# A nanobody against an RNA-binding S4 domain protein

The surface this nanobody covers is built largely from loops, including the target's N-terminal tail, with contributions from a helix and nearby strands. Acidic side chains lie here among arginines and nonpolar residues. The target is an RNA-binding S4 domain-containing protein from Alphaproteobacteria.

Target sequence: MADAPERIRIDKWLWHARFCKTRALAQELVSGKRVRVNGARIDKPGRAVGPGDVLTLRLGTDVRLVRVLDCGERRGPASEAQTLYEPLDPEP

Starting nanobody: EVKLVESGGGLVQPGGSLRLSCAASGGISRVIREGWYRQTPGKQRDLVADISFNGVIFYGDSVKGRFTISRDNTKNTVYLQMNSLKPEDTAVYYCARRTLVYVGGRYVGFRYWGQGTQVTVSS

Structure prediction before any mutation:
């Protein structure tokens, strides 16, 4: 038997996954239209995301494309944060 | 559809050991996290231990140092070695697996549960 998919606010997820040092910076990133979810640009920090969603993140001069794998329980150490997503960017 | 079957539960004295197994079968899916939860009557299921796709392991505080999670990818099986068992470890133990399933041109996340196995620790 399977549960319904979990969802989380994108600003909280960005903070859990350590793309942003603080919730406030995550909110600013989203409000500044630097985030796409499944190809669509968003601006609401409370937009829900969950496992399977594809995010495009503009982090200064760096652009990251990732798939959400897990919402996460907390903002933990970097090794835990890396389990919350997989990179979709080309790798060397 | 993923199917999870737990085994290895039973009655054991305080200080004893048990090894739980969870065999998975079913369709094509990517495993993101897999592990064990437990539940006592009237309470929510608590995470006991899990392991991520890239090997990051978590243990609940009450079982650290006593329980060990491992997996055998060739048998599609996850194990929980429970040592130094205490009466407060008495519960139904469930294995669980969070997966990504490709549906309708995209991945969707699901969490699957087994039926549970009873572990009883008493004198």
């Amino acid at each position: 038997m399977a549960d319904a998919p979990e969802r989380i606010r994108i600003d909280k997820w960005l903070w859990h996954a350590r793309f942003c040092k603080t919730r406030a910076l995550a909110q600013e990133l989203v409000s500044g239209k630097r985030v796409r979810v499944n190809g669509a640009r968003i601006d609401k920090p409370g937009r829900a995301v969950g496992p399977g969603d594809v995010l495009t993140l503009r982090l200064g001069t760096d652009v990251r494309l990732v798939r959400v794998l897990d919402c996460g329980e907390r903002r933990g150490p970097a090794s835990e944060a890396q389990t919350l997503y997989e990179p979709l960017d080309p790798e060397p | 559809e993923v199917k999870l079957v737990e085994s290895g539960g039973g009655l054991v004295q305080p200080g004893g050991s048990l090894r739980l197994s969870c065999a998975a079968s079913g369709g094509i899916s990517r495993v993101i996290r897999e592990g064990w939860y437990r539940q006592t009557p009237g309470k929510q299921r608590d995470l006991v231990a899990d392991i991520s796709f890239n090997g990051v392991i978590f243990y609940g505080d009450s079982v650290k140092g006593r329980f060990t999670i491992s997996r055998d990818n060739t048998k599609n099986t996850v194990y929980l070695q429970m040592n130094s068992l205490k009466p407060e470890d008495t519960a139904v133990y469930y294995c669980a697996r969070r997966t990504l399933v490709y549906v309708g041109g995209r991945y969707v996340g699901f969490r699957y549960w087994g039926q549970g196995t009873q572990v009883t620790v008493s004198s």

Every statement about binding here rests on computed structures and computed comparisons, with no experiment behind it. Residues are numbered sequentially along each chain, without an antibody numbering scheme. Each round makes substitutions in the running best, which at first is the starting nanobody.

## Around the target's D70–R74 loop and T83

Round 1 makes F58→Y/V108→E, and the variant is predicted to bind more tightly. In CDR2, F58 has no lasting contact with the target, whereas Y58 lies against target R74, a common pairing of an aromatic ring with arginine. Position 108 in CDR3 only grazes target P5 and P51, as either valine or glutamate. Elsewhere, target E73 gains a hydrogen bond from binder Y37 and a salt bridge from binder R111. The contacts point toward the tyrosine, although the substitutions are not separated. Both are carried forward.

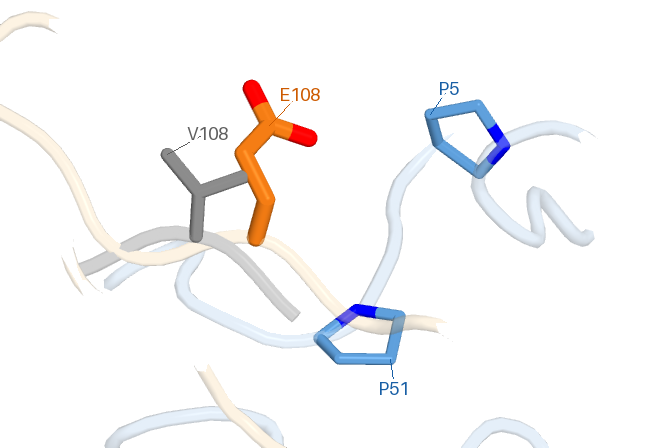
V108→E beside target P5 and P51, with the old side chain in gray, the new one in orange and target residues in blue. Dashes in these pictures mark polar contacts in a single prediction; the text follows the consensus of the predictions, so the two can differ.

Round 2 brings R33→K/R98→K, and predicted affinity is higher. In CDR1, R33 hydrogen-bonds to target T83, while K33 rests against target D70 and forms a salt bridge with it. In CDR3, K98 keeps the arginine's salt bridges to target E6 and D70 but gives up the one to E73. Charge is unchanged, so the slimmer lysines may simply fit better around target D70. Both join the running best.

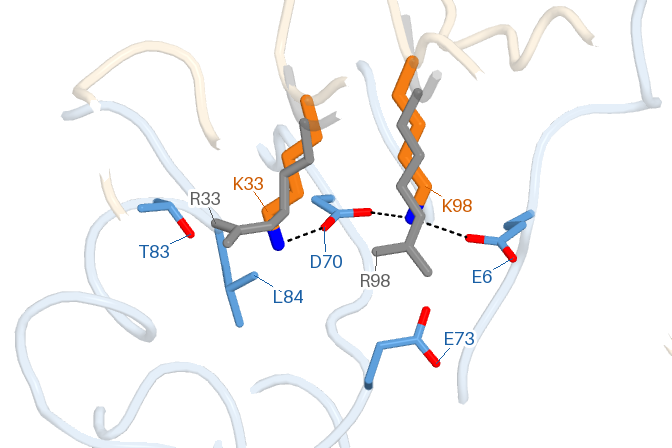
R33→K/R98→K with target E6, D70, E73, T83 and L84.

In round 3, S52→A/T99→R is predicted to be beneficial. Binder position 52 in CDR2 touches target T83 before and after losing its hydroxyl, and position 99 in CDR3 has no persistent target contact in either form. The contacts do not explain the gain. Both substitutions are kept.

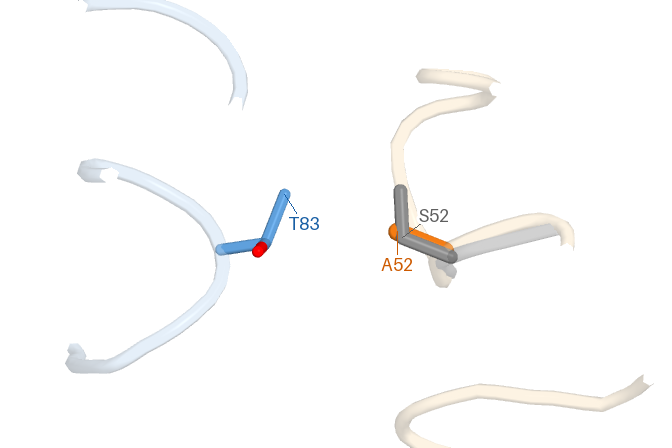
S52→A next to target T83.

## The target's N-terminal tail and helix

Round 4 tries Y58→E/R111→I, which is predicted to bind more weakly. Binder position 58 trades its contact with target R74 for one with target E80, bringing negative charges together. In CDR3, I111 keeps the backbone hydrogen bond to target D3 and touches target P5, but cannot replace the arginine's salt bridges to D3 and E6. Binder K98 also loses target E6, and binder W113 loses target D3. Either charge change could be responsible, and neither is kept.

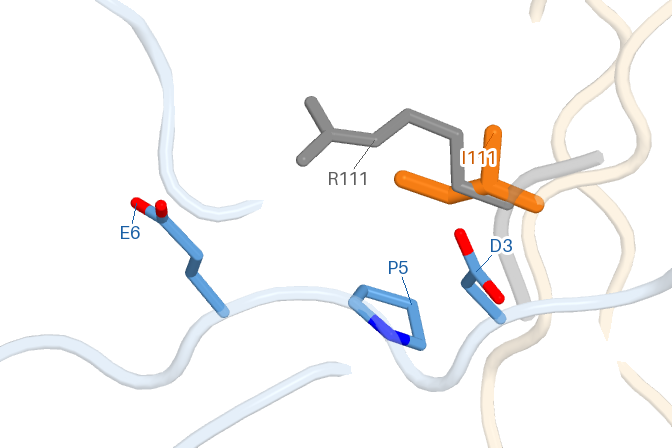
R111→I among target D3, P5 and E6.

Round 5, K33→R/F53→S, is predicted to destabilize the complex. In the running best, binder K33 has a hydrogen bond to target T83 as well as its salt bridge to D70. Arginine retains these but loses the close packing against D70. In CDR2, F53 covers target L69 and T83, whereas the small, polar serine has no lasting partner. Binder L47 also leaves target E73, and binder G109 loses its backbone hydrogen bond to target P51. Uncovering nonpolar surface is a plausible cost, and the variant is dropped.

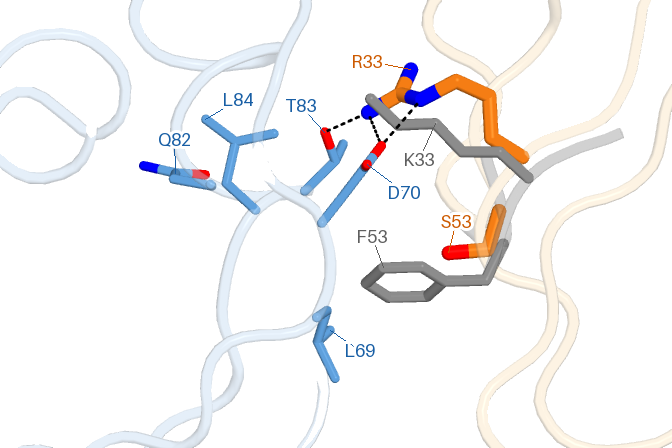
K33→R/F53→S with target L69, D70 and T83.

With I32→L/V56→A in round 6, predicted affinity is lower. Leucine at CDR1 position 32 meets target L69 as isoleucine does. In CDR2, V56 spans target S79 and T83 on the helix, while the shorter alanine reaches only S79. Binder K33 loses its packing with target D70 and its hydrogen bond to T83, and binder L100 leaves target L69. Binder N54 gains a hydrogen bond to the backbone of target S79, but binder R106 approaches the like-charged target R7. These modest substitutions seem to loosen the surrounding fit, and the running best stands.

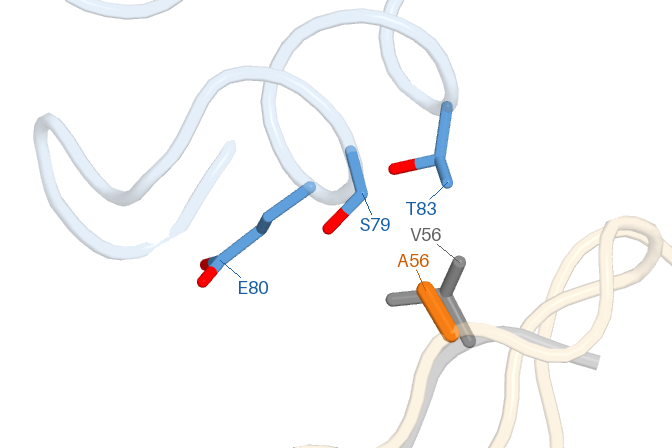
V56→A facing target S79, E80 and T83.

Round 7 combines Y58→E/R111→H and is predicted to be deleterious. Binder E58 again sits by target E80, and the contact with R74 is gone. H111 holds the backbone hydrogen bond to target D3, but histidine is mostly uncharged at neutral pH, and the salt bridges to D3 and E6 disappear. A new hydrogen bond from binder Y37 to target E73 does not rescue the variant, which is discarded. Since rounds 4 and 7 share E58, they cannot tell us the cost of losing R111 alone.

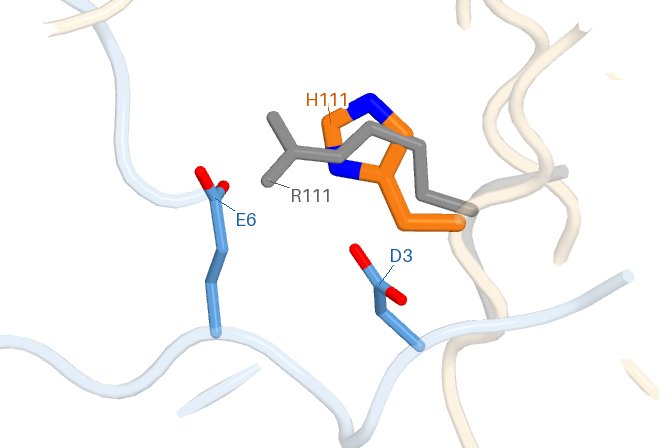
R111→H beside target D3 and E6.

Round 8 makes K33→R/F53→I, and the nanobody is predicted to bind more weakly. As in round 5, binder R33 keeps the polar bonds to target D70 and T83 without the packing, and binder G109 loses its bond to target P51. Isoleucine is hydrophobic, yet it fails to take over the ring's contacts with target L69 and T83. This suggests that position 53 needs reach and shape as well as hydrophobicity, although R33 could contribute to both results. Neither substitution is retained.

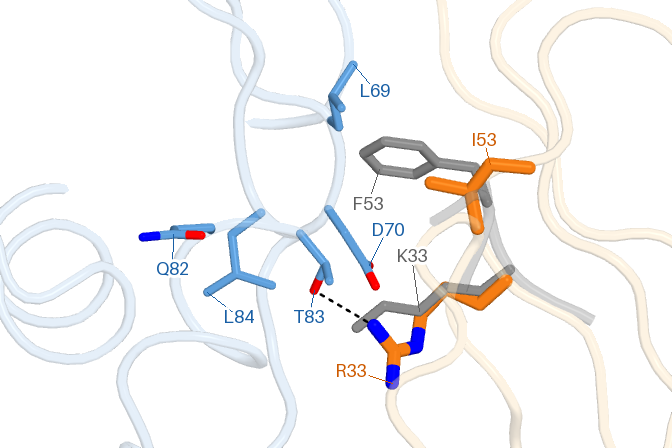
K33→R/F53→I with target L69, D70 and T83.

## CDR3 beside target P51

In round 9, V56→S/G109→E gives a much lower predicted affinity. Serine replaces the valine's packing against the helix with a hydrogen bond to target S79. In CDR3, G109 bonds backbone to backbone with target P51. E109 instead bonds to the backbones of target E6 and C71 and presses against P51 and D70, with its charge close to the acidic E6 and D70.

The pose shifts as well. Binder R30 leaves target E86 and R67, binder I32 moves from target L69 to D70, and target R74 pairs with binder D50 while nearing the like-charged binder K33. A reasonable inference is that a large acidic side chain does not fit where glycine sits. The running best is unchanged.

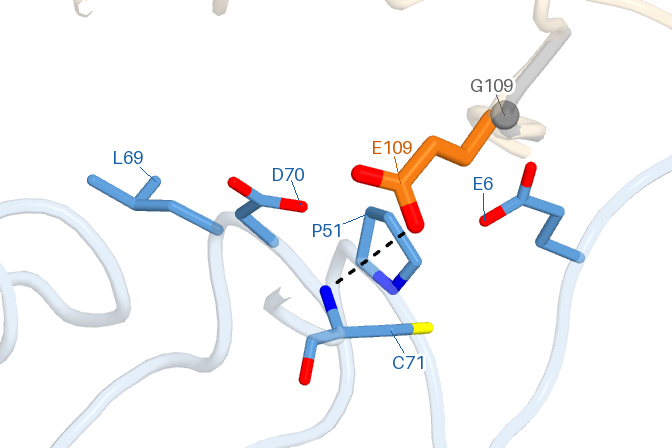
G109→E with target E6, P51, D70 and C71, the old binder laid onto the new pose.

Round 10 tests I28→T/E108→V, which is predicted to be neutral. Position 28 in CDR1 makes no stable target contact either way, and binder position 108 merely brushes target P51. Restoring valine with so little effect suggests that Y58 matters more in round 1, though the accompanying substitution leaves some doubt. The running best keeps I28 and E108.

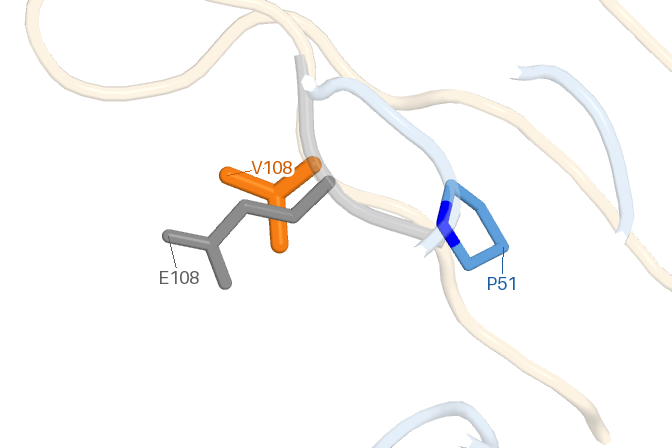
E108→V near target P51.

Round 11, K98→G/G109→E, is predicted to destabilize the complex severely. The variant cannot be placed reliably on the target, so its contacts are unknown. Glycine removes the binder side chain that pairs with target E6 and D70, while E109 adds negative charge to a loop facing that acidic patch. Both changes could do harm, and both are discarded.

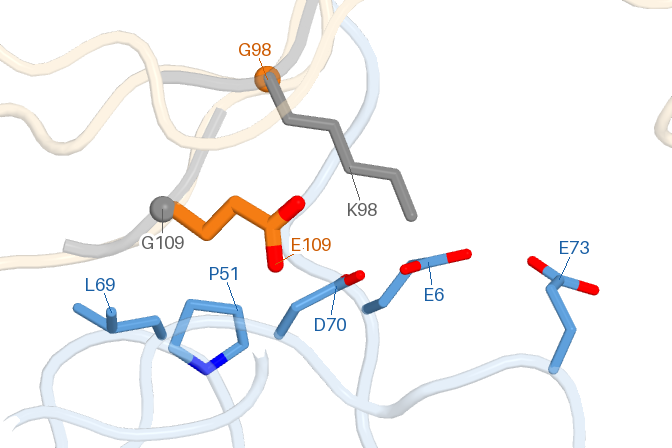
K98→G/G109→E with target E6, P51 and D70, the variant laid onto the earlier design's pose.

## The rim of the site and the patch at target L69

Round 12 introduces R30→F/R111→H, and predicted affinity is lower. In CDR1, R30 forms a salt bridge with target E86 despite lying near the like-charged target R67. Phenylalanine removes both attraction and repulsion, and only skims E86. H111 again keeps the backbone bond to target D3 without the salt bridges, and binder L100 loses target L69. Lost charge pairing is a likely cause, and the variant is set aside.

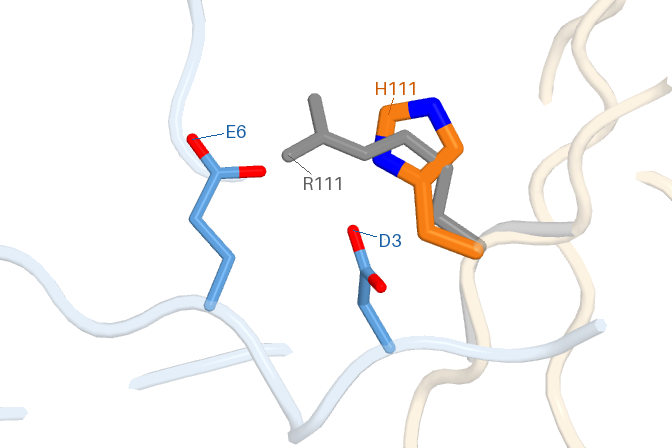
R111→H with target D3 and E6.

In round 13, I32→W/Y112→F is predicted to be deleterious. Position 112 in CDR3 lies against target A2 with or without its hydroxyl. Tryptophan extends the contact at binder position 32 from target L69 to P51 and D70, and hydrogen-bonds to the L69 backbone. However, binder K33 loses its packing with target D70 and its bond to T83, and binder Y58 leaves target R74. The bulky ring may win its contacts at the expense of others. The pair is not carried forward.

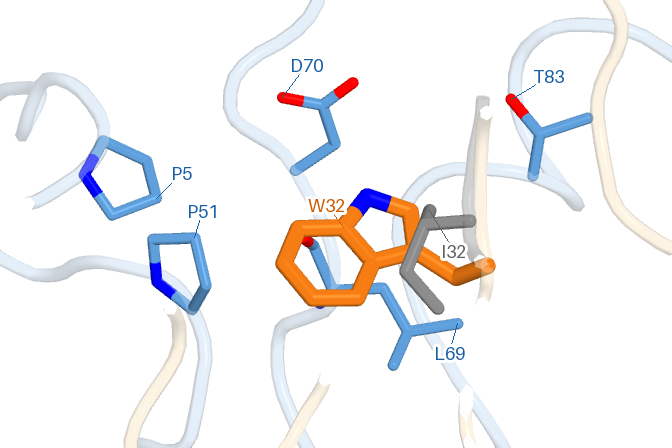
I32→W among target P51, L69, D70 and T83.

Round 14 makes F53→Y/G109→F, and the variant is predicted to bind far more weakly. Binder Y53 still touches target L69 but no longer T83. F109 leans on target E6 and P51 and lacks the glycine's backbone hydrogen bond. Binder R30 leaves target E86 and R67, and binder K33 loses its packing with target D70. New polar contacts, from binder Y37 and K98 to target E73 and from binder Y58 to target R74, do not compensate. Phenylalanine is uncharged, so bulk or backbone geometry may be the problem shared by the replacements for G109. The running best stays.

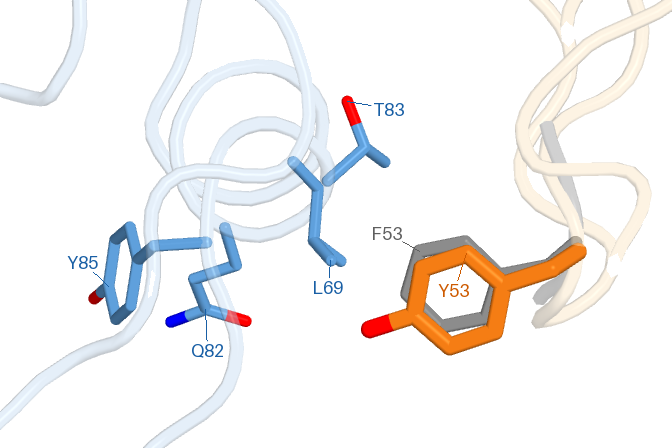
F53→Y beside target L69, Q82, T83 and Y85.

With I32→L/K98→R in round 15, predicted affinity is much lower. Binder L32 still meets target L69. R98 retains the salt bridges to target E6 and D70 but lacks the lysine's packing against D70. Binder K33 also loses its packing there and its bond to target T83, and binder L47 leaves target E73. Round 6 disturbs K33 in the same way and also contains L32, so the arginine cannot take all the blame. Neither substitution is kept.

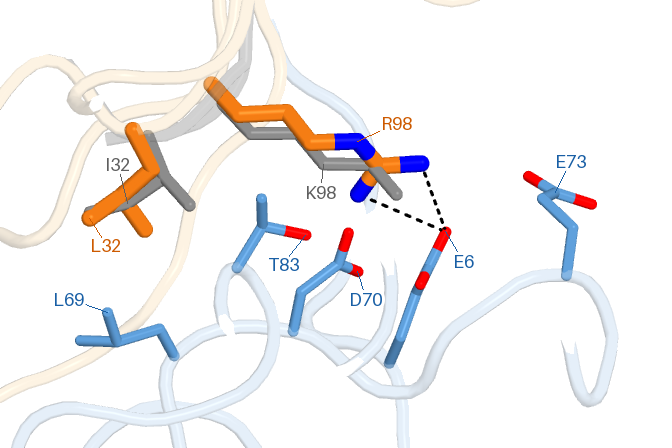
I32→L/K98→R with target E6, L69, D70, E73 and T83.

Round 16, F53→I/L100→I, is predicted to be strongly deleterious. Binder I53 again lacks the phenylalanine's contacts with target L69 and T83. In CDR3, I100 touches target P51 and L69 just as leucine does. Branching nearer the backbone might strain the loop, but the contacts do not account for the size of the loss. The variant is dropped.

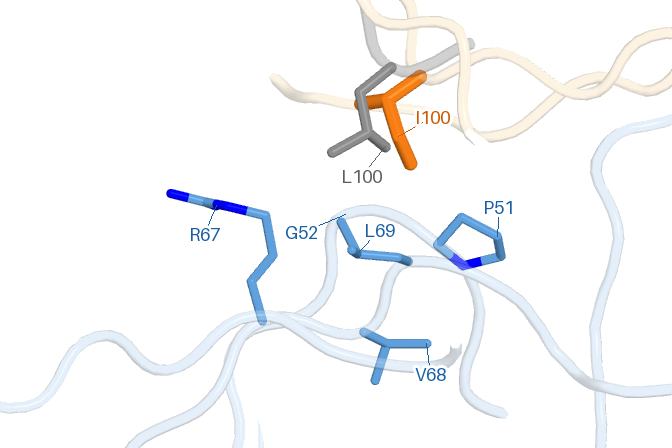
L100→I near target P51, G52, R67 and L69.

## The interface as a whole

The overall best is the design from round 3, carrying R33→K/S52→A/F58→Y/R98→K/T99→R/V108→E. It is predicted to bind far more tightly than the starting nanobody, and its interface is modelled with confidence.

Final nanobody: EVKLVESGGGLVQPGGSLRLSCAASGGISRVIKEGWYRQTPGKQRDLVADIAFNGVIYYGDSVKGRFTISRDNTKNTVYLQMNSLKPEDTAVYYCARKRLVYVGGRYEGFRYWGQGTQVTVSS

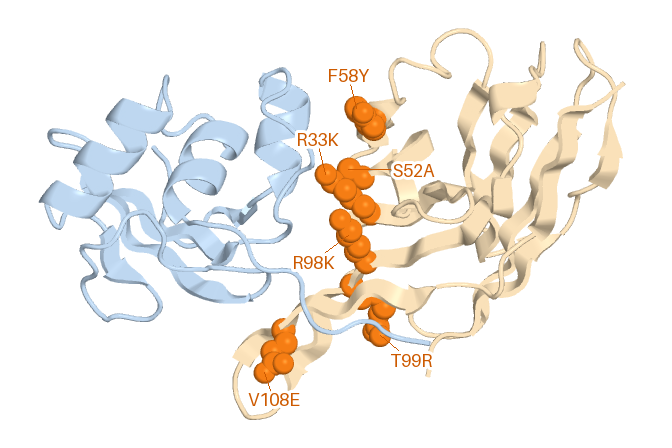
The final complex, with the target in pale blue, the binder in pale orange and side chains that differ from the start as orange spheres.

Because every substitution comes paired with another, preferences at single positions remain inferences. The predictions favor positive binder side chains facing the target's acidic residues: K33 and K98 at target D70, K98 and R111 at target E6, R111 at target D3, and R30 at target E86. Lysine appears to fit around D70 better than arginine does.

They also favor closely fitted nonpolar contacts, with binder I32, F53 and L100 around target L69, and binder A52, F53 and V56 against target T83. Binder Y58 offers a ring to target R74, G109 allows a backbone bond to target P51, and R111, Y112 and W113 hold the target's N-terminal tail. Binder positions 28 and 108 seem tolerant.

The changes to avoid in the binder, by these predictions, are a large side chain at 109, an acid at 58, loss of the positive charges or of the ring at 53, a smaller residue at 56, and reshaping of 32 or 100, even by an exchange as mild as leucine for isoleucine.